# Designing a minibinder against a PIN domain protein

The target was a predicted nucleic acid-binding protein from Pseudomonadota that contains a PIN domain.

Target sequence: MATKNERSRNRRRSEGDARRVGRALLMSCVVDTNLLIYFLADAVDESVLQRIEQALRDQARISVITRMEVLGWRGHTDDSRARARFLLDQLDEIALTSPVVERVIEIRSSLAIKLPDAIIAASALIENLPLMTPNIADFKRVPGLVLMDPFAA

Starting binder: QLLSDEELEEFLENRSGNPFFKKLLKFYKKYMKKGKSARRFYRVIILILAARGGDFDFSEFEELLDEEEDEDE

Folding the sequences together gives this model.
């Protein structure tokens, strides 16, 4: 019988292959801050709203920075902030772990990218998930990051 | 396309023998009285909760709905 570490490594390698194939089958993704704002404000075409909706239904994740940006907006009413908080509470949130932090450092050392965007990109990379974002130009320079453009028809 | 409002209602009705989905159906019917933007918000919440199933404390969700509604119960 394989040791605990050997069995864990073997299972992870097998699951890694399945996740790569699962990406082709459209599994989970990370949704960036702007898309959640657009969804909450009903500010884009129905087809874009439906793609965001599908991602949320498929257990989309967010970076912790997205919670900060969405809830910290001073323009919220009490009602709109409560609704935003309730939605975000239903989503899985990627913490700013040491691996994410190290990846942020790596990204920012090689690319002129804003810190919030680097955190979002690093979160997606560490989780091996695509990033759904309208800002393709900003993120396409991040090596290894798979992008989903909800505005692409 | 994904689920329409009618398809979501049917999905919840077919499962309303389960108390969890019965409550979701109640919330779905409440959101039908909302404006377009609010309906989309509550629809997504219901979709997320239906996909997760199980043990959820509806009290905060009920408060959000009741504050926007002339509720009759």
């Amino acid at each position: 019988m394989a040791t605990k570490n050997e069995r864990s490594r073997n299972r992870r390698r097998s699951e890694g292959d399945a996740r790569r194939v699962g990406r082709a089958l459209l599994m989970s993704c990370v949704v960036d801050t702007n898309l959640l704002i657009y969804f909450l404000a009903d500010a884009v075409d129905e087809s874009v709203l439906q793609r965001i909706e599908q991602a949320l239904r498929d257990q989309a994740r967010i970076s912790v920075i997205t919670r900060m940006e969405v809830l910290g907006w001073r323009g919220h009413t009490d009602d709109s902030r409560a609704r935003a908080r309730f939605l975000l509470d239903q989503l899985d949130e990627i913490a700013l772990t040491s691996p994410v932090v190290e990846r942020v450092i790596e990204i920012r050392s090689s690319l002129a990218i804003k810190l919030p965007d680097a955190i979002i990109a690093a979160s997606a990379l560490i989780e091996n998930l695509p990033l759904m974002t309208p800002n393709i130009a900003d993120f396409k320079r991040v090596p290894g990051l798979v992008l989903m453009d909800p505005f692409a028809a | 396309q994904l689920l329409s409002d009618e398809e979501l209602e049917e999905f919840l009705e077919n499962r309303s023998g389960n108390p969890f989905f019965k409550k979701l159906l109640k919330f779905y019917k409440k959101y039908m009285k909302k404006g377009k933007s609010a309906r989309r918000f509550y629809r997504v919440i219901i979709l997320i909760l239906a996909a997760r199933g199980g043990d959820f404390d509806f009290s905060e969700f009920e408060e959000l709905l009741d504050e926007e509604e002339d509720e009759d119960e």

All structures and binding outcomes described here were computed, and none was measured in an experiment.

1. The replacements K36R, S37K and F61L were together predicted to be beneficial relative to the starting binder. K36 and S37, in the binder's third helix, had only grazed the target. R36 now formed a salt bridge with target D42, and the longer K37 lay against target A41 and D42, while position 61 kept its contact with target F86. Better reach toward the acidic D42 may explain the gain, and this variant became the baseline.

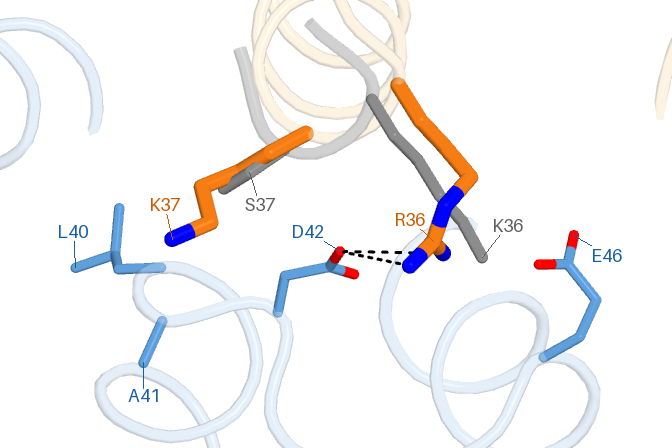
Binder replacements S37K and K36R are shown with old side chains in gray, new ones in orange, and target L40, A41, D42 and E46 in blue. These views use one predicted model apiece and draw its polar contacts as dashes; some don't hold up in repeat predictions, and the text doesn't count them.

2. With R40H, E60K and L61V, predicted affinity fell sharply. In the baseline, binder R40 formed salt bridges with target D42 and E46 and rested on target L49, while binder E60 and L61 met target F86. A short, mostly uncharged histidine would be unlikely to keep those bridges, but the variant could not be placed reliably on the target. The baseline stood.

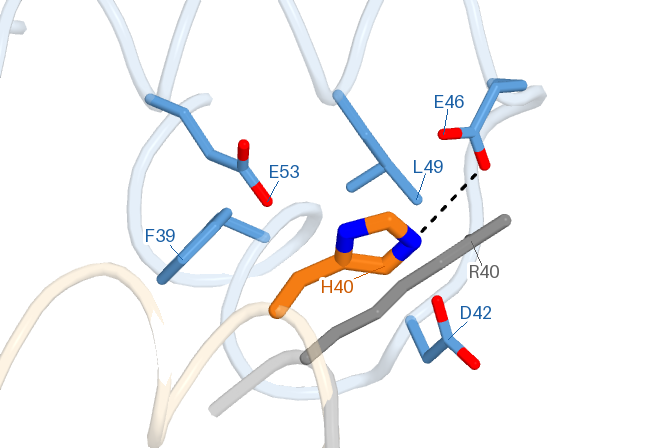
R40H is shown with target F39, D42, E46, L49 and E53.

3. The variant carrying L2K, R40K and R43Y was expected to be a much weaker binder. Binder L2 had touched target Q50, and R43 had paired with target E53. Tyrosine removed a charge facing that acidic surface, and lysine at 40 kept the charge without arginine's broad hydrogen-bonding group. No dependable model of the complex emerged to test either explanation, and the variant was dropped.

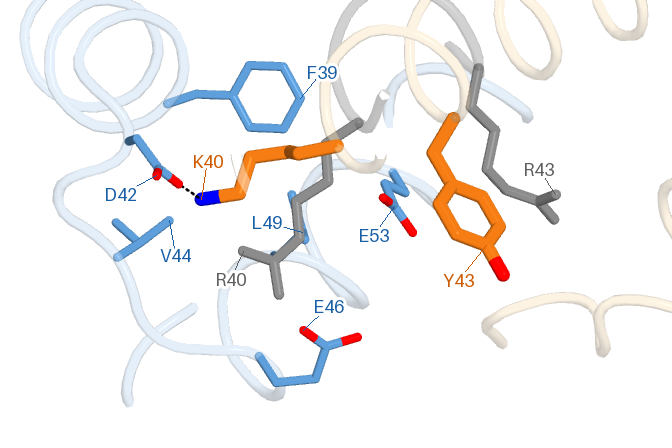
R40K and R43Y appear beside target D42, E46, L49 and E53.

4. K37S, L61F and L64F were predicted to be deleterious. Returning to serine at 37 gave up the contacts with target A41 and D42, and binder R40 lost its bridge to D42. Both new phenylalanines reached the same target residues as the leucines had, but binder F56 left target F86, possibly through crowding. None was kept.

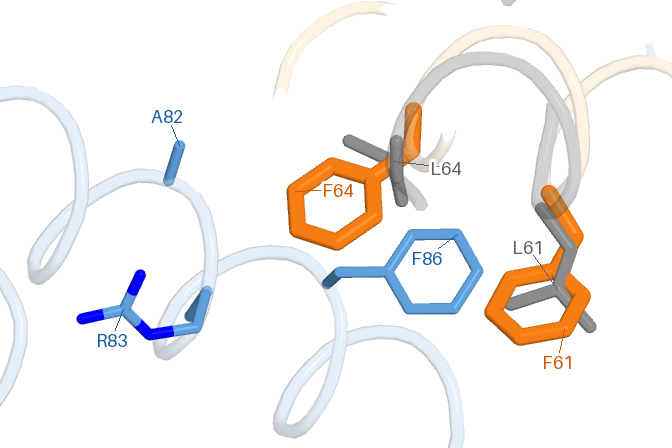
L64F and L61F are shown near target A82, R83 and F86, with the old binder laid onto the new pose.

5. Combining R40L, E60L and L61M was expected to hurt greatly. Leucine and methionine might in principle suit the ring of target F86, but leucine at binder position 40 could form no salt bridge with target D42 or E46. That loss was a plausible cause, although the binding arrangement was too uncertain to read. The baseline was unchanged.

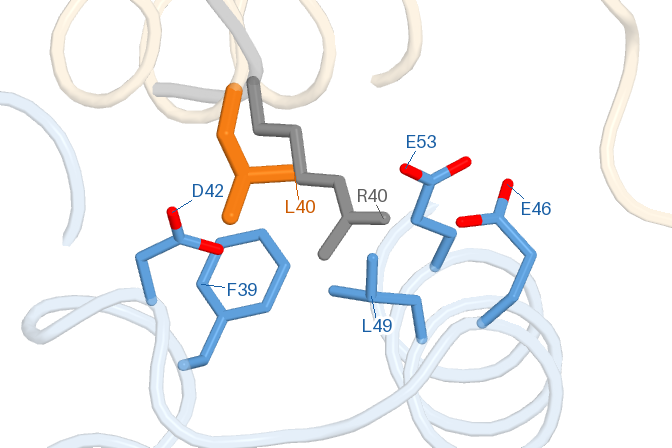
R40L is shown with target F39, D42, E46, L49 and E53.

6. R40W, L47K and L61F lowered predicted affinity steeply. Tryptophan put a bulky neutral ring where arginine had paired with target acids, and lysine brought a positive charge to a position that had rested against target R57. Either could have been unfavorable, but the prediction gave no trustworthy new contacts. The variant was discarded.

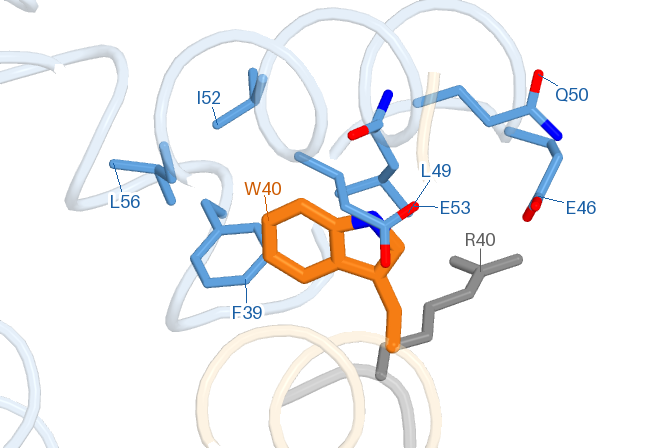
R40W is shown near target F39, E46, L49 and E53, with the variant laid onto the earlier design's pose.

7. With L2P, A38L and E68D, predicted affinity rose. Binder A38 had made no consistent contact, whereas leucine reached target R83, whose long side chain offers nonpolar surface. D68 preserved the salt bridge to R83 despite lying near the acidic target D79, and binder R52 gained a hydrogen bond to the backbone of target Q90. P2 gave up the contact with target Q50. The added contacts may have outweighed these costs, and all three replacements entered the baseline.

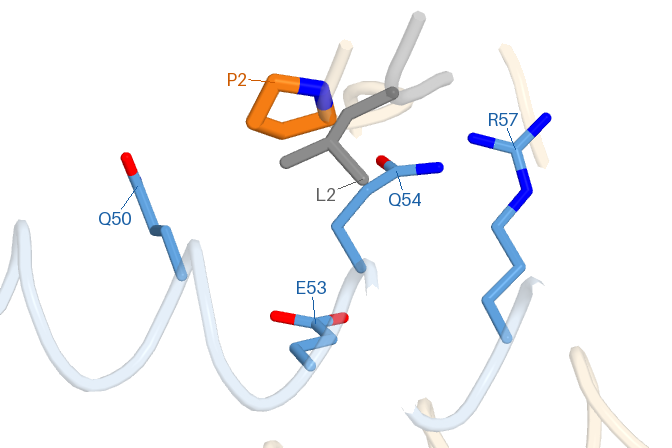
L2P appears with target Q50, E53, Q54 and R57.

8. The pair K37R and L47K was predicted to be deleterious. Position 37 loosened its contact with target D42, as did position 47 with target R57, where lysine may have been repelled. The salt bridges from binder R36 to target D42 and from binder R40 to target E53 also disappeared. The baseline kept K37 and L47.

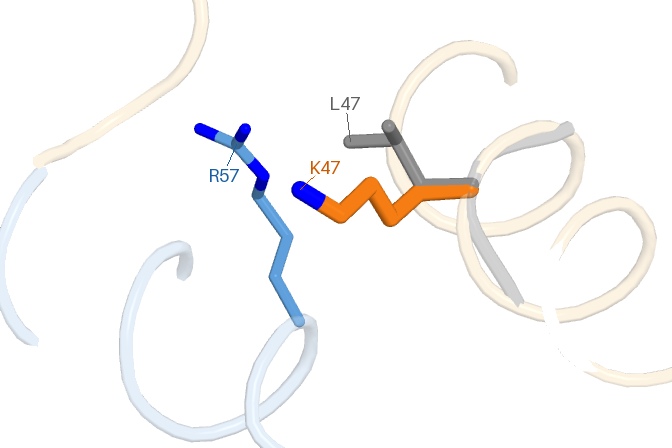
L47K is shown beside target R57, with the old binder laid onto the new pose.

9. Binder replacements L49Q and A51V were expected to hurt. Locally, both added contacts: Q49 made a hydrogen bond to target Q90, and V51 settled against target R57. However, binder L47 lost R57, and binder R40 lost target F39 and its bridge to target E53. The new contacts seemed to come at the expense of more useful ones, and neither replacement was retained.

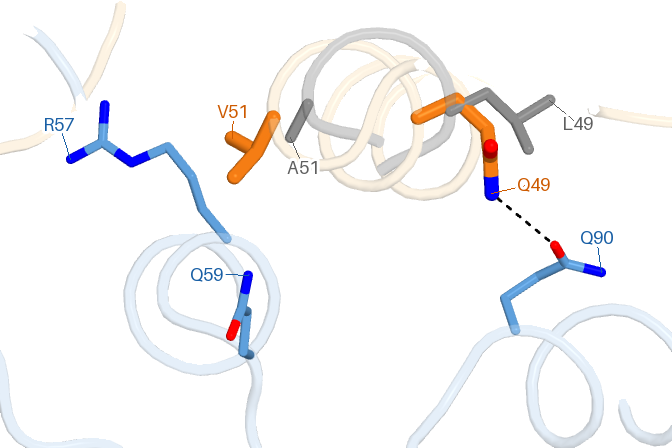
A51V and L49Q appear with target R57, Q59 and Q90.

10. L38K, L49R and F56D produced a large fall in predicted affinity. Lysine at 38 set a positive charge beside target R83, where leucine had fitted, and aspartate at 56 abandoned the aromatic contact with target F86. Binder R49, like the leucine before it, only brushed target Q90. The binder shifted on the target, perhaps from repulsion and lost packing together, and the baseline stood.

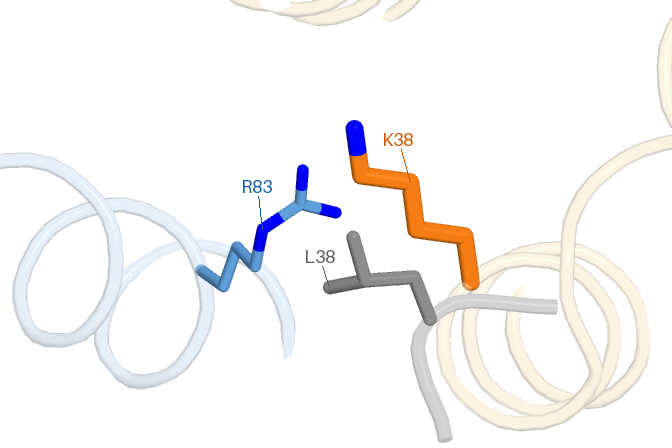
L38K is shown beside target R83.

11. L38W with I45A was predicted to be strongly deleterious. Tryptophan spread beyond target R83 to D79 and S80, but alanine at 45 reached only target F86, where isoleucine had also met L87. Binder F41 lost target L40, and binder R36 and K37 lost target D42. A wider contact at 38 apparently could not offset thinner hydrophobic packing and these other losses, and the variant was rejected.

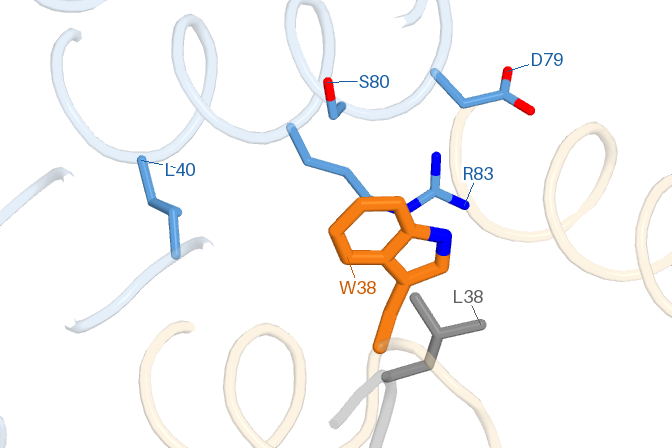
L38W appears with target L40, D79, S80 and R83.

12. The Q1R and L61V variant was expected to bind much more weakly. Binder Q1 had made a backbone hydrogen bond with target R57, whereas arginine only skimmed that like-charged residue and target Q54. Valine still met target F86, though its shorter side chain may have covered the ring less well. These modest changes did not fully explain so large a drop. Neither replacement was kept.

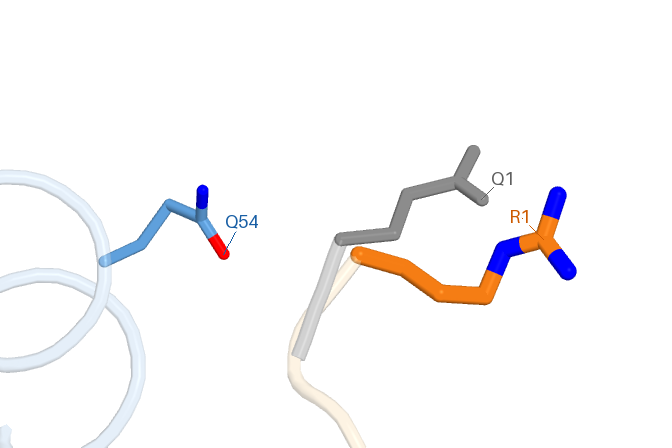
Q1R is shown near target Q54.

13. Predicted affinity fell with F41V and Y42F. Binder F41 had spanned target L40, R83 and L87, while the small valine scarcely reached L40 alone. F42 made firmer contact with R83 than tyrosine had, so the missing ring at 41 was the likelier cause. The baseline remained in place.

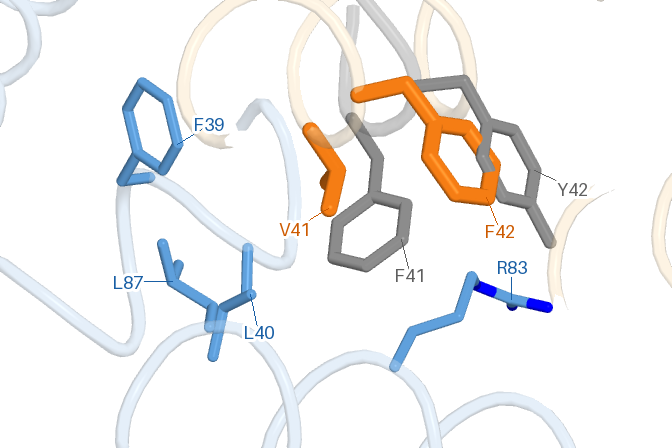
F41V and Y42F appear with target F39, L40, R83 and L87.

14. Y31M and R52K were expected to help. Binder position 31, in the second helix, had no consistent target contact before or after. Lysine at 52 kept the hydrogen bond to the backbone of target Q90 but lost arginine's additional bond to that residue. The contacts did not explain the improvement. Both replacements joined the baseline.

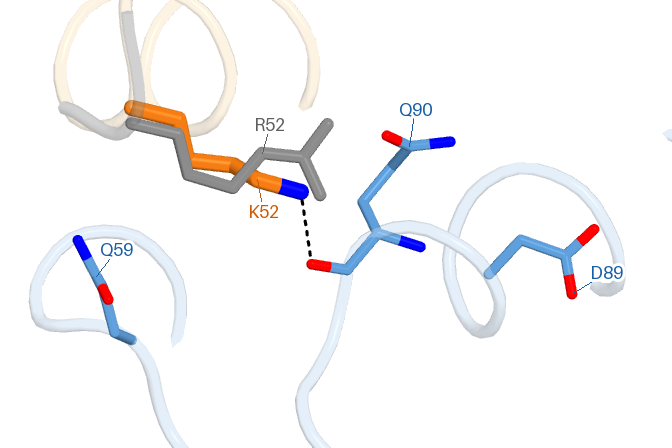
R52K is shown with target Q59, D89 and Q90.

15. L3M and D5N, near the binder's amino terminus, were predicted to be beneficial. Methionine touched target R57 more lightly than leucine had, and position 5 stayed off the interface. Elsewhere, binder A51 closed onto R57 and R43 onto target E53, while K37 lost target A41 and R40 lost target F39. The benefit may therefore have been indirect. This variant became the baseline.

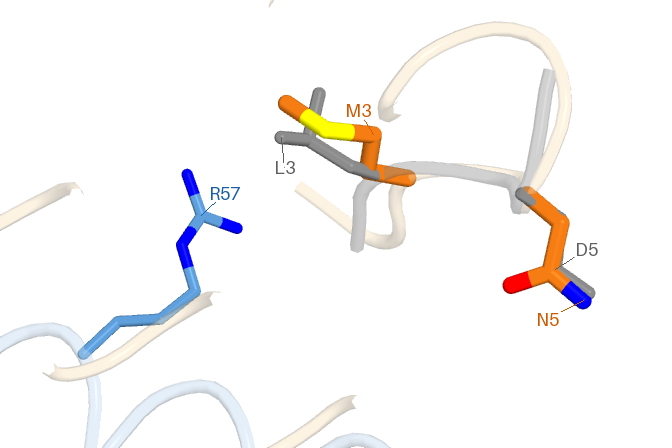
L3M and D5N appear with target R57.

16. Y42E, F56Y and E60A were expected to hurt severely. In the baseline, binder Y42 lay against target R83, E60 met target F86, and F56 lightly touched target Q90. Removing the ring at 42 and shortening residue 60 may have stripped away useful packing, but no reliable placement of the variant was obtained. It was set aside.

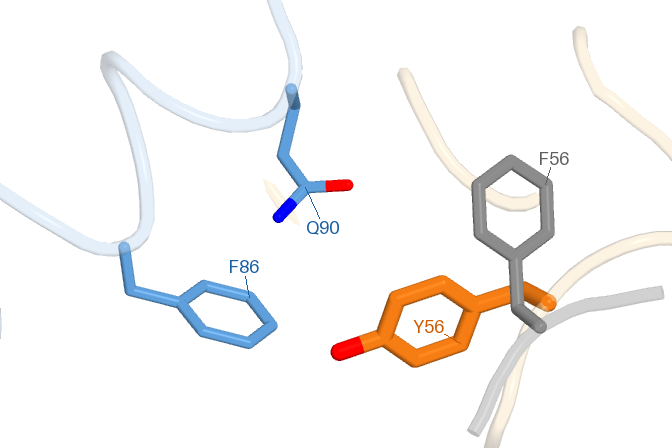
F56Y is shown with target F86 and Q90.

17. Introducing Y42D and L47D cut predicted affinity sharply. Binder Y42 had rested on target R83, and L47 on target E53 and R57. The aspartates formed salt bridges with R83 and R57 respectively, but the binder moved: its R39 approached the like-charged R83, and its R36 and K37 lost target D42. Pairing charges with these arginines seemed a poor substitute for packing against them, and the baseline stood.

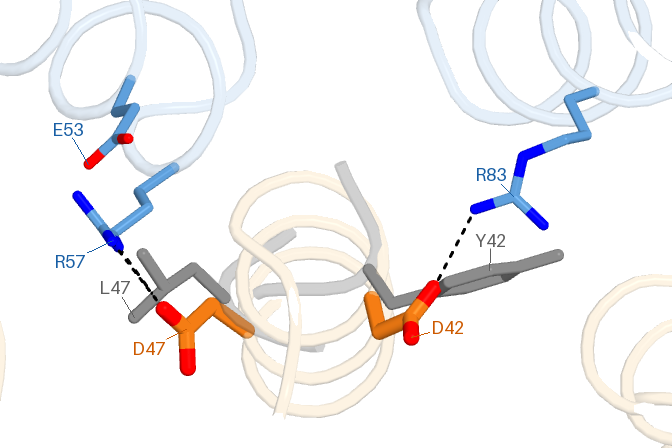
L47D and Y42D appear with target E53, R57 and R83.

18. R40V together with L64W was predicted to be highly deleterious. Valine lay against target F39 and L49 but forfeited the salt bridges to target D42 and E46. Tryptophan added target R83 to the contacts at 64, while binder E60 lost target F86 and A51 lost target R57. The missing bridges probably contributed, although the bulky tryptophan could also have been at fault. Neither replacement was adopted.

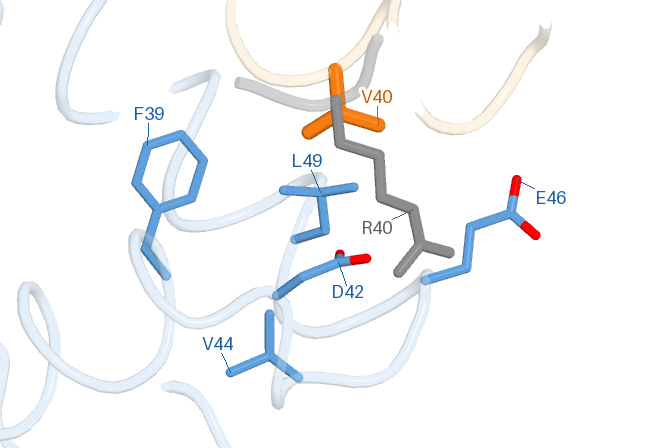
R40V is shown with target F39, D42, E46 and L49.

19. The variant with F27I, V44A and S67 in place of E67 (E67S) was expected to be a stronger binder. Binder positions 27 and 67 had no consistent target contact in either form. Alanine at 44 kept target F39 but gave up E53 and L56, while binder K37 regained target A41. A smaller residue may have let the helix sit differently, but the contacts offered no clear explanation. All three replacements were carried forward.

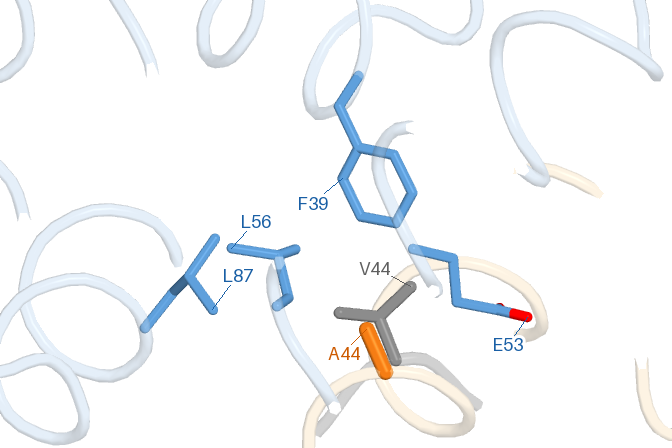
Binder replacement V44A appears with target F39, E53, L56 and L87.

Variant 19 was the best design overall, with predicted binding far better than that of the starting binder.

Final binder: QPMSNEELEEFLENRSGNPFFKKLLKIYKKMMKKGRKLRRFYRAIILILAAKGGDFDFSELEELLDSDEDEDE

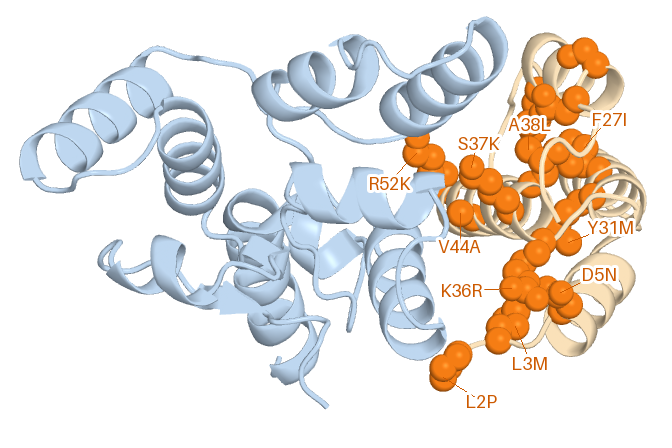
The final complex is shown with the target in pale blue, the binder in pale orange, and side chains that differ from the start as orange spheres.

Because replacements were always made in groups, the preferences of individual positions remain inferences. The predictions favored a binder whose third helix presented long, positively charged side chains to the target's acids, with K37 at target D42, R40 at target E46 and R43 at target E53. Every variant that replaced R40 fared far worse, even with lysine there. They also favored substantial hydrophobic side chains alongside: an aromatic F41 against target L40, R83 and L87, I45 against target F86 and L87, and F56, L61 and L64 around F86. Alanine sufficed at binder position 44, as did lysine at 52 for bonding to the backbone of target Q90.

At the target's arginines, the predictions favored packing by binder L38 and Y42 on R83 and by L47 on R57, with an acidic residue at 68 supplying the salt bridge to R83. The changes to avoid were introducing charge at 38, 42, 47 or 56, shrinking 41, 45 or 61, putting aromatic rings at 61 or 64 and, most consistently, giving up arginine at 40.